# Swapping residues in a minibinder against an alphaproteobacterial membrane protein

The target was an integral membrane protein from Alphaproteobacteria, possibly a single domain of it.

Target sequence: MKTDRDSGKVRQRRRIELRGIALFGAVALSGILSTSAAHAGLRVCNGSVDLVNVAIGYETDEGMRTEGWWTITANACSQVLQEPLEKARYYLHVADGFGESRLGGDITLCIREEKFVLFDGDQCWQRGLIEADFFQVETEGKQDWTVLLSYD

Starting binder sequence: QRRRWYAIQKPEDLIAYLRERKDSDNKAQILAALSLFLEIPDVSEDEKEELLEAVREIFGDREEEEEEEQ

Co-folded model of the target and the binder:
Amino acid sequence: MKTDRDSGKVRQRRRIELRGIALFGAVALSGILSTSAAHAGLRVCNGSVDLVNVAIGYETDEGMRTEGWWTITANACSQVLQEPLEKARYYLHVADGFGESRLGGDITLCIREEKFVLFDGDQCWQRGLIEADFFQVETEGKQDWTVLLSYD
Amino acid sequence: QRRRWYAIQKPEDLIAYLRERKDSDNKAQILAALSLFLEIPDVSEDEKEELLEAVREIFGDREEEEEEEQ
Repeated sequence: MKTDRDSGKVRQRRRIELRGIALFGAVALSGILSTSAAHAGLRVCNGSVDLVNVAIGYETDEGMRTEGWWTITANACSQVLQEPLEKARYYLHVADGFGESRLGGDITLCIREEKFVLFDGDQCWQRGLIEADFFQVETEGKQDWTVLLSYD
Repeated sequence: QRRRWYAIQKPEDLIAYLRERKDSDNKAQILAALSLFLEIPDVSEDEKEELLEAVREIFGDREEEEEEEQ
């Protein structure tokens, strides 16, 4: 045996080395502060069994911007805006696989069947564009927001 | 034929969605919506508890009533 109890006192000196582990705890606090930017942008999730096509809208210095398309498969999500959200309002248009608008709308903006980036949400058909209903998304001042879509 | 769509952003939105579907045979769709919602980063632990309690009330409280029909 018989006694490495004297080694125990040496182990007590080794406990001072464990003080560095406590310093790891302080470093972990810094890591917590840096995670705030890990979640940013607008995420849209498809909680249905069907494909959806999504377009977004938001105001810019060049006018109301609309952009499509994101095709989101069943039970999947797409990050439709990558940058921290800075606007008070965003707009979302949801179409099913047949192109029918399915989410109610607070505002009418312009879209196109093909992939698009458009400015100005007025005079759509005079400009050869399609009118679509966009649902208003209130982000409550947050930089990261998620909208989960579902249906019957 | 036009289907009703839901934009679920907060726990109360999901609760309303689930309540309308309490008699639905499509359990897979209900579970998918719940699973996706619980993965949203901004949902607090308290909000998750409130949601799960509401889910139990909506789907699991039939036989909890003191007067199960005799």

Every structure and binding outcome described here was predicted by computer, not measured.

## Round 1

The binder received phenylalanine in place of Tyr6 and valine in place of Leu36, and predicted affinity stayed about level. On the binder's strand, Phe6 kept the backbone hydrogen bond to target Ser150 and leaned against target Tyr151 and Asp152. In the second helix, Val36 still touched target Asn75 and Leu148, adding Cys45 and Gly47. The pose shifted, trading other contacts, and the starting sequence remained the working design.

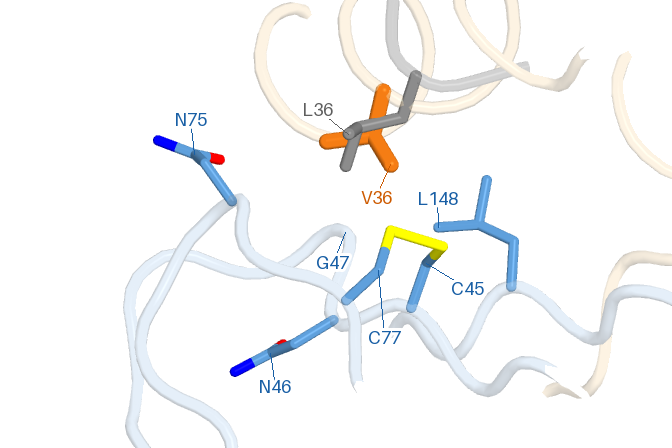
Valine in place of binder Leu36 near target Cys45, Gly47, Asn75 and Leu148, with the old side chain gray, the new one orange and target residues blue. Dashes in these pictures mark polar contacts in a single prediction; only those that persist from model to model count as bonds in the text.

## Round 2

With glutamate in place of Arg4 and phenylalanine in place of Pro41, predicted affinity rose. Arg4 had only grazed the target, whereas Glu4 formed a backbone hydrogen bond with target Asp152. Phe41, in a loop, traded proline's contact with target His39 for packing against Thr146 and Leu148, plausibly a good surface for a nonpolar ring. Binder Arg3 also gained a salt bridge to target Asp96 and contacts with Phe98 and Glu100. Either swap could have been responsible, and both entered the working design.

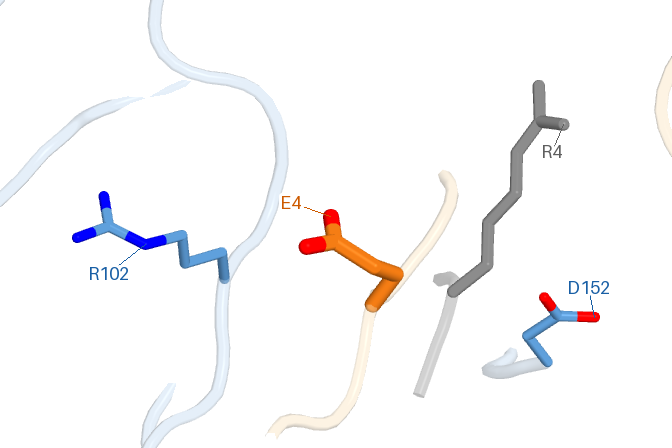
Glutamate in place of binder Arg4, with target Arg102 and Asp152.

## Round 3

Arginine in place of Lys10 and leucine in place of Gln29 left predicted affinity essentially unchanged. Arg10 preserved the positive charge and the loop's salt bridge to target Glu140. In the second helix, Gln29 had hydrogen-bonded to target Ser150 and the backbone of Gly47 and Val49, while Leu29 merely brushed Val49. Those bonds seemed dispensable here, but neither swap was kept.

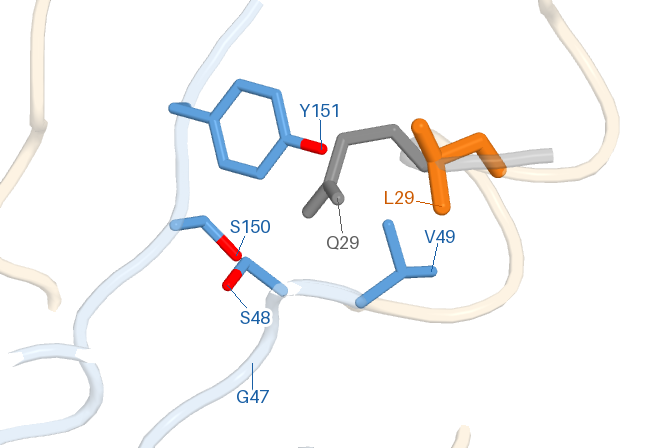
Leucine in place of binder Gln29, beside target Gly47, Ser48, Val49 and Ser150.

## Round 4

Predicted affinity fell with histidine in place of Trp5 and phenylalanine in place of Tyr17. From the binder's strand, Trp5 had nestled among target Val52, Val94, Leu103, Leu149 and their neighbors and hydrogen-bonded to Asp96. The smaller His5 reached only target Arg102 and Tyr151. In the first helix, Phe17 lacked tyrosine's hydroxyl and lost the hydrogen bonds to target Ser150 and Tyr151. Either loss could have mattered, and the pair was discarded.

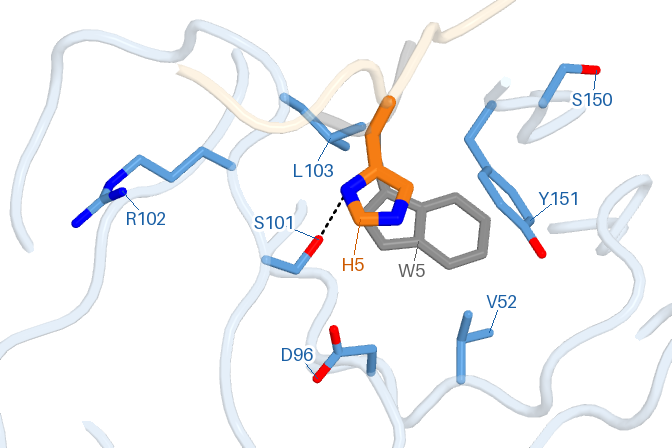
Histidine in place of binder Trp5, among target Val52, Asp96, Arg102, Leu103 and Tyr151.

## Round 5

This round combined leucine in place of Gln29 with phenylalanine in place of Leu36, and predicted affinity hardly moved. Leu29 again gave up glutamine's hydrogen bonds. Phe36 covered target Cys45 and Gly47 as well as Asn75 and Leu148, so this patch appeared to accept nonpolar side chains of several sizes. The working design stood.

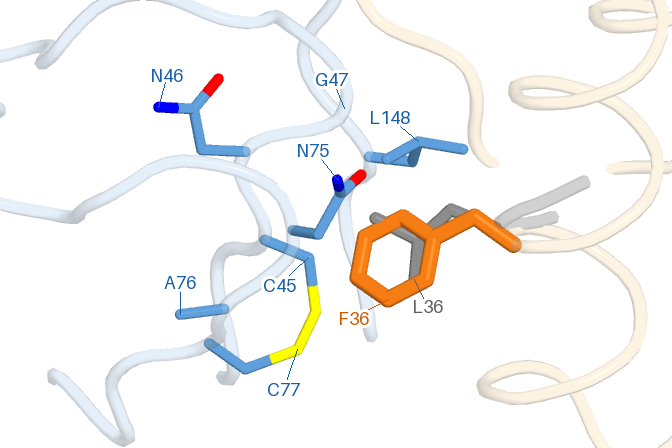
Phenylalanine in place of binder Leu36, near target Cys45, Gly47, Asn75 and Leu148.

## Round 6

Arginine in place of Trp5, together with leucine in place of Gln29, lowered predicted affinity. Of tryptophan's partners, Arg5 retained only target Leu103, while Leu29 rested against target Asp152. Because Leu29 had been tolerated before, Arg5 was the likelier cause: a flexible, charged side chain is a poor filler for a largely hydrophobic pocket. Both swaps were dropped.

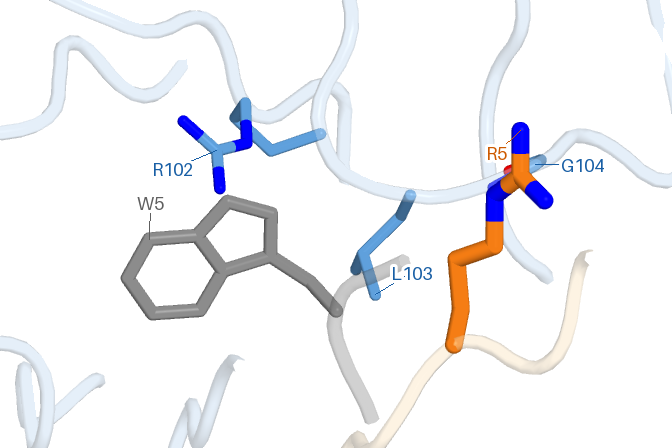
Arginine in place of binder Trp5 near target Arg102 and Leu103, with the old binder laid onto the new pose.

## Round 7

When the binder carried valine in place of Arg3 and asparagine in place of Lys10, predicted affinity declined. Arg3, on the strand, had formed salt bridges with target Asp50 and Asp96 and backbone hydrogen bonds with Glu100 and Arg102. Short, uncharged Val3 only skimmed target Arg102, and Asn10 lost the salt bridge to target Glu140. Binder Trp5 also slipped from target Val94 and Asp96, hinting that Arg3 helped seat its neighbor. Neither swap was adopted.

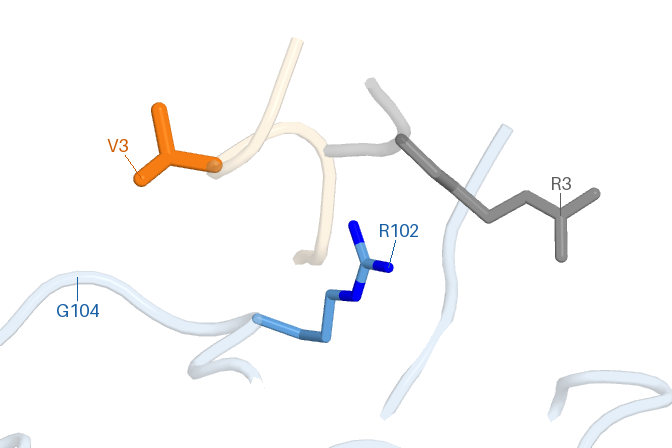
Valine in place of binder Arg3 near target Arg102 and Gly104, with the old binder overlaid on the new pose.

## Round 8

Isoleucine in place of Gln29 and tyrosine in place of Phe41 sent predicted affinity down sharply. Ile29 kept only the packing against target Tyr151. Tyr41 gained a hydrogen bond to the backbone of target Thr146 but left Leu148, and binder Arg3 lost its bridge to target Asp96. The new hydroxyl may have displaced the ring, or isoleucine's branching may have suited the helix less well than leucine. The working design was retained.

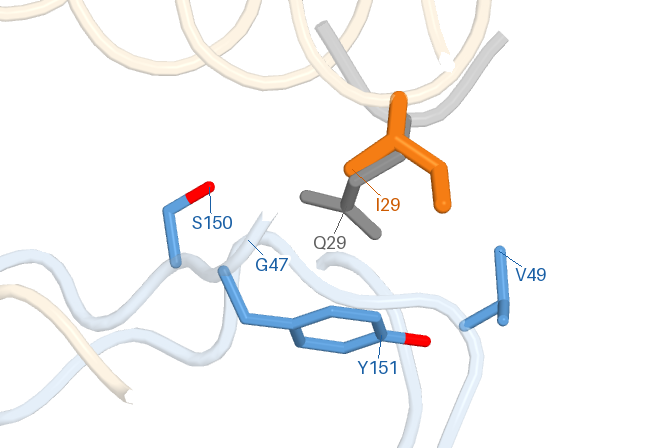
Isoleucine in place of binder Gln29 near target Gly47, Val49, Ser150 and Tyr151, with the old binder overlaid on the new pose.

## Round 9

A steep fall in predicted affinity followed serine in place of Gln29 and isoleucine in place of Phe37. The complex could not be modelled reliably, so no new contacts could explain it. Phe37 had pressed against target Leu148 from the second helix, and shrinking both residues may have weakened that helix's support. The swaps were set aside.

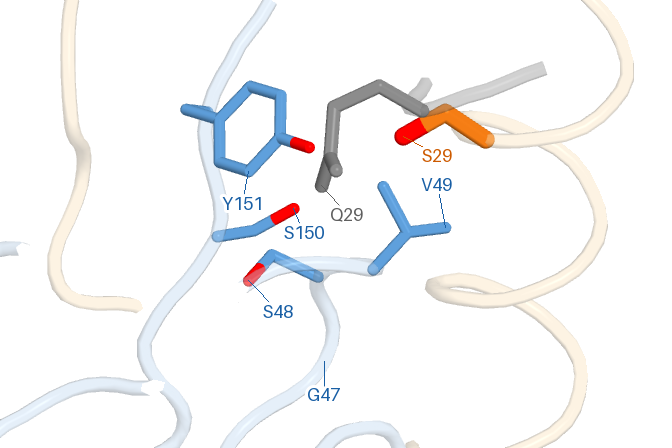
Serine in place of binder Gln29, with target Gly47, Ser48, Val49 and Ser150.

## Round 10

With leucine in place of Arg3 and histidine in place of Trp5, predicted affinity dropped. The pose shifted: Leu3 settled against target Ser48, Leu103 and other former partners of tryptophan, while His5 moved toward target Phe135. The strand appeared to have slid along the target, and the new packing apparently did not make up for the lost salt bridges and large ring. Nothing was carried forward.

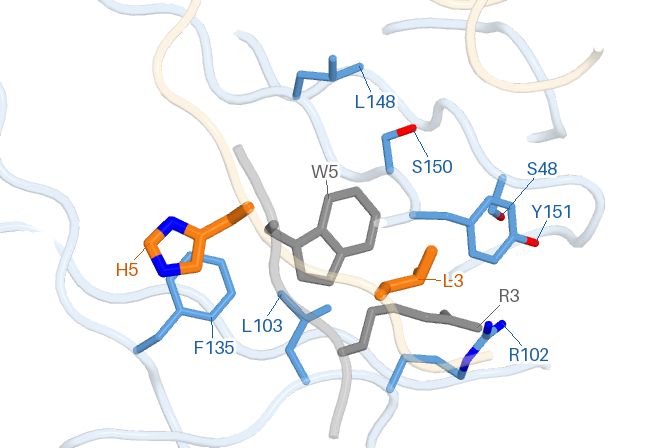
Leucine in place of binder Arg3 and histidine in place of Trp5 near target Ser48, Leu103 and Phe135, with the old binder overlaid on the new pose.

## Round 11

Next came glutamine in place of Trp5 and histidine in place of Tyr6, and predicted affinity fell. Both kept their backbone hydrogen bonds, to target Arg102 and Ser150 respectively. Gln5, however, no longer reached target Val52, Val94 or Leu149, suggesting that backbone pairing could not compensate for an underfilled pocket. The working design was unchanged.

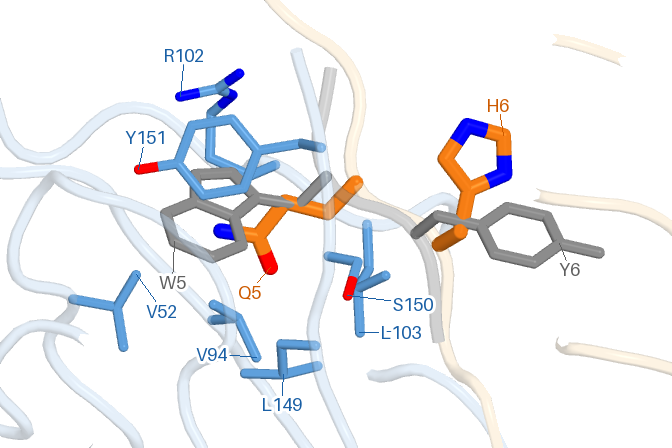
Glutamine in place of binder Trp5 and histidine in place of Tyr6 near target Val52, Leu149 and Ser150, with the old binder overlaid on the new pose.

## Round 12

Histidine in place of Gln9 and valine in place of Phe41 cut predicted affinity severely. Gln9, in the loop after the strand, had hydrogen-bonded to target Trp145 and touched Val147, while Phe41 had covered target Thr146 and Leu148. Both swaps thus disturbed the same stretch of target strand, but no dependable pose emerged to show what went missing. Neither was kept.

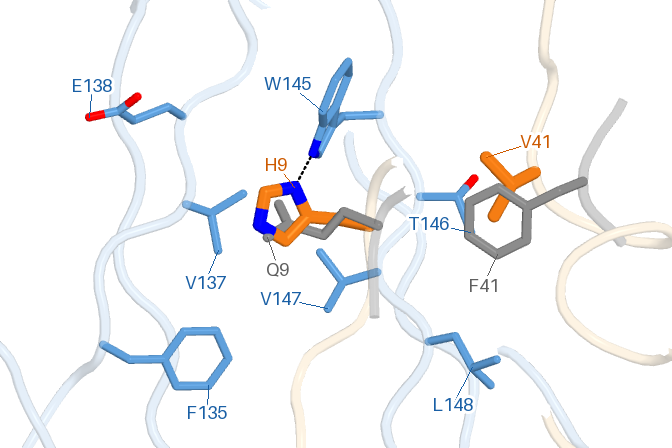
Histidine in place of binder Gln9 and valine in place of Phe41, near target Trp145, Thr146, Val147 and Leu148.

## Round 13

Predicted affinity plunged with leucine in place of Gln1 and tryptophan in place of Gln9. Leu1 lost the backbone hydrogen bond to target Glu100, and binder Arg3 let go of target Asp96, Phe98 and Glu100. Trp9 spread onto target Val137 and Glu138 but forfeited the hydrogen bond to Trp145. Broader contact did not rescue the design, and the pair was rejected.

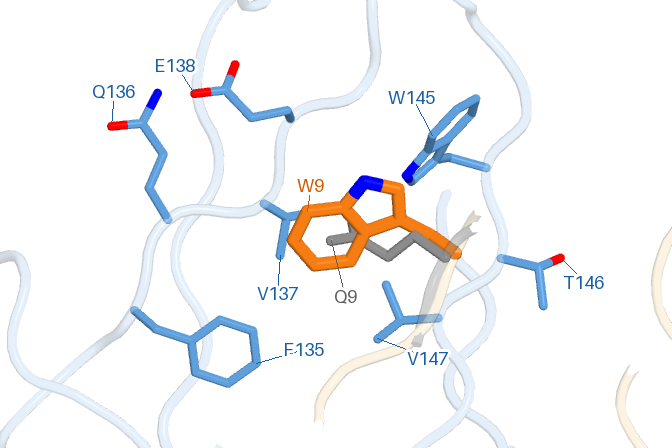
Tryptophan in place of binder Gln9, beside target Val137, Glu138, Trp145 and Val147.

## Round 14

Glutamate in place of Arg2 and glycine in place of Gln29 reduced predicted affinity. Glu2 removed a positive charge from beside target Arg102, which might have relieved repulsion, but it found no stable partner. Gly29 lost glutamine's contacts, and glycine also tends to loosen helices. Binder Arg3 again parted from target Asp96. The working design stayed as it was.

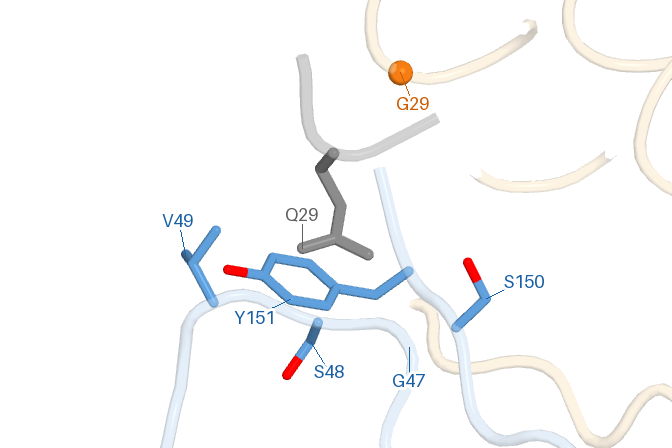
Glycine in place of binder Gln29, near target Gly47, Ser48, Val49 and Tyr151.

## Round 15

The binder took methionine in place of Ile8 and lysine in place of Arg21, and predicted affinity went down. Met8 preserved the strand's backbone bond and packing with target Leu148, and Lys21 preserved the first helix's salt bridge to target Asp152. These contacts did not explain the fall, although binder Arg3 lost its backbone bonds to target Glu100 and Arg102. Both swaps were abandoned.

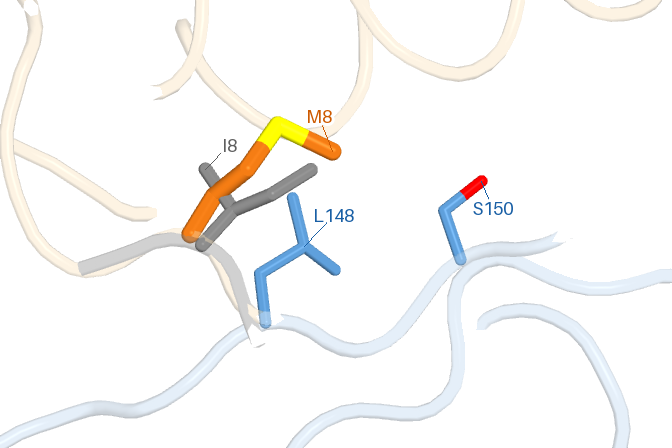
Methionine in place of binder Ile8, with target Leu148 and Ser150.

## Round 16

With lysine in place of Arg2 and histidine in place of Tyr6, predicted affinity climbed. Arg2 had sat near the like charge of target Arg102, whereas Lys2 lay against target Glu100, an acidic neighbor. His6 kept the backbone bond to target Ser150, packed against Tyr151 and added a hydrogen bond to Asp152. Both joined the working design, with the credit undivided. The result also suggested that Gln5, more than His6, had caused the fall in round 11.

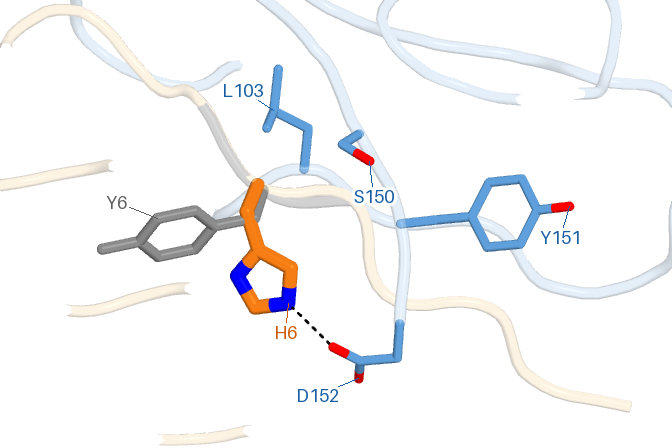
Histidine in place of binder Tyr6, beside target Ser150, Tyr151 and Asp152.

## Round 17

Phenylalanine in place of Gln29 and threonine in place of Ala33 brought predicted affinity down. Phe29 lay against target Ser48, Tyr151 and Asp152 without glutamine's hydrogen bonds, and Thr33 lost alanine's backbone bond to target Gly47. The added bulk on this face of the second helix may have forced the accompanying shift in pose, which broke binder Arg3's bridge to target Asp96. Neither swap was retained.

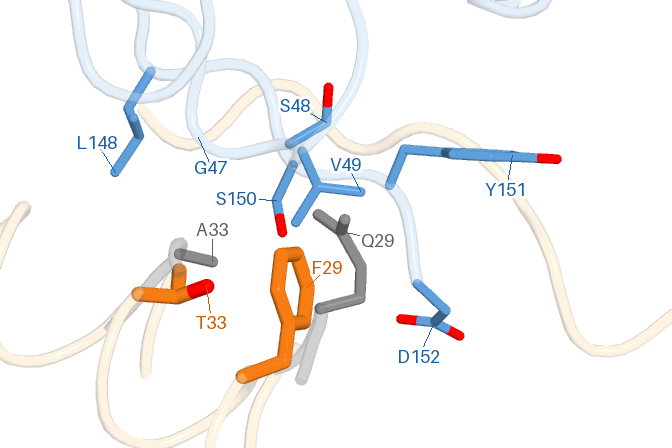
Phenylalanine in place of binder Gln29 and threonine in place of Ala33, near target Gly47, Ser48 and Tyr151.

## Round 18

Predicted affinity decreased with glutamate in place of Arg3 and tyrosine in place of Trp5. Glu3 reversed the charge that had paired with target Asp50 and Asp96, and both salt bridges vanished. Tyr5 kept much of the pocket and hydrogen-bonded to target Ser48, but missed Val94, Asp96 and Leu103. Either could have been costly, and the working design stood.

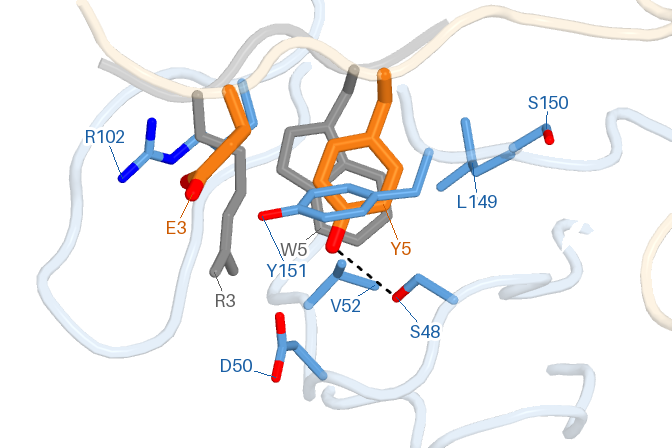
Glutamate in place of binder Arg3 and tyrosine in place of Trp5, near target Ser48, Asp50, Val52 and Leu149.

## Round 19

Serine in place of Lys10 and aspartate in place of Asn26 made no appreciable difference to predicted affinity. Ser10 lost the salt bridge to target Glu140, and Asp26 lost a hydrogen bond to the backbone of target Asp152. These loop contacts seemed expendable, which pointed to Val3 as the likelier problem in round 7. The swaps were not kept.

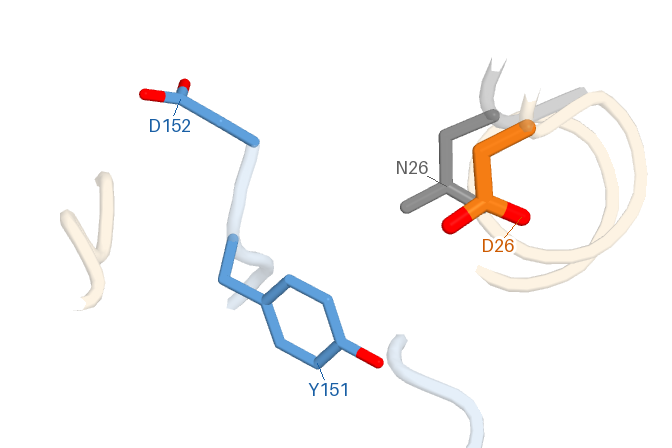
Aspartate in place of binder Asn26, near target Tyr151 and Asp152.

## The final design

The best design overall came from round 16 and carried Lys2, Glu4, His6 and Phe41. Its predicted affinity was far above that of the starting binder, and its interface was modelled with confidence.

Final binder sequence: QKREWHAIQKPEDLIAYLRERKDSDNKAQILAALSLFLEIFDVSEDEKEELLEAVREIFGDREEEEEEEQ

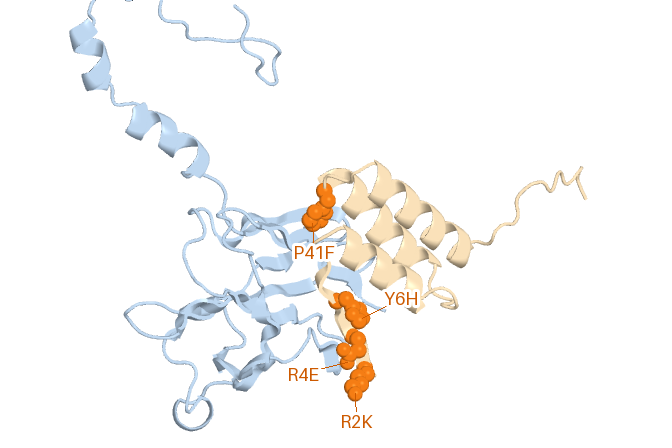
The whole final complex, with the target pale blue, the binder pale orange and the side chains that differ from the start as orange spheres.

## What this target wants from a binder

The predictions favored a binder strand whose backbone paired with target Leu148, Ser150 and Asp152 on one side and Glu100 and Arg102 on the other. Along it, they favored tryptophan at position 5, filling the pocket around target Val52, Val94, Leu103 and Leu149, and arginine at position 3, reaching target Asp50 and Asp96. Every design that replaced either had lower predicted affinity, though always alongside a second swap.

They also favored phenylalanine at binder position 41, over target Thr146 and Leu148, and glutamine at position 9, beside target Trp145. Lysine at 2 with histidine at 6 helped as a pair, as did glutamate at 4 with Phe41. Binder positions 10 and 26 were forgiving, and 36 accepted small or large nonpolar side chains. Position 29 tolerated leucine, but its other replacements appeared only in designs predicted to bind less well.

The predictions argued against smaller or charged residues at binder position 5, losing the positive charge at 3, and, less certainly, adding bulk at 33 or replacing Phe37. Extra contacts were no guarantee of higher predicted affinity, especially when Arg3 or Trp5 was dislodged.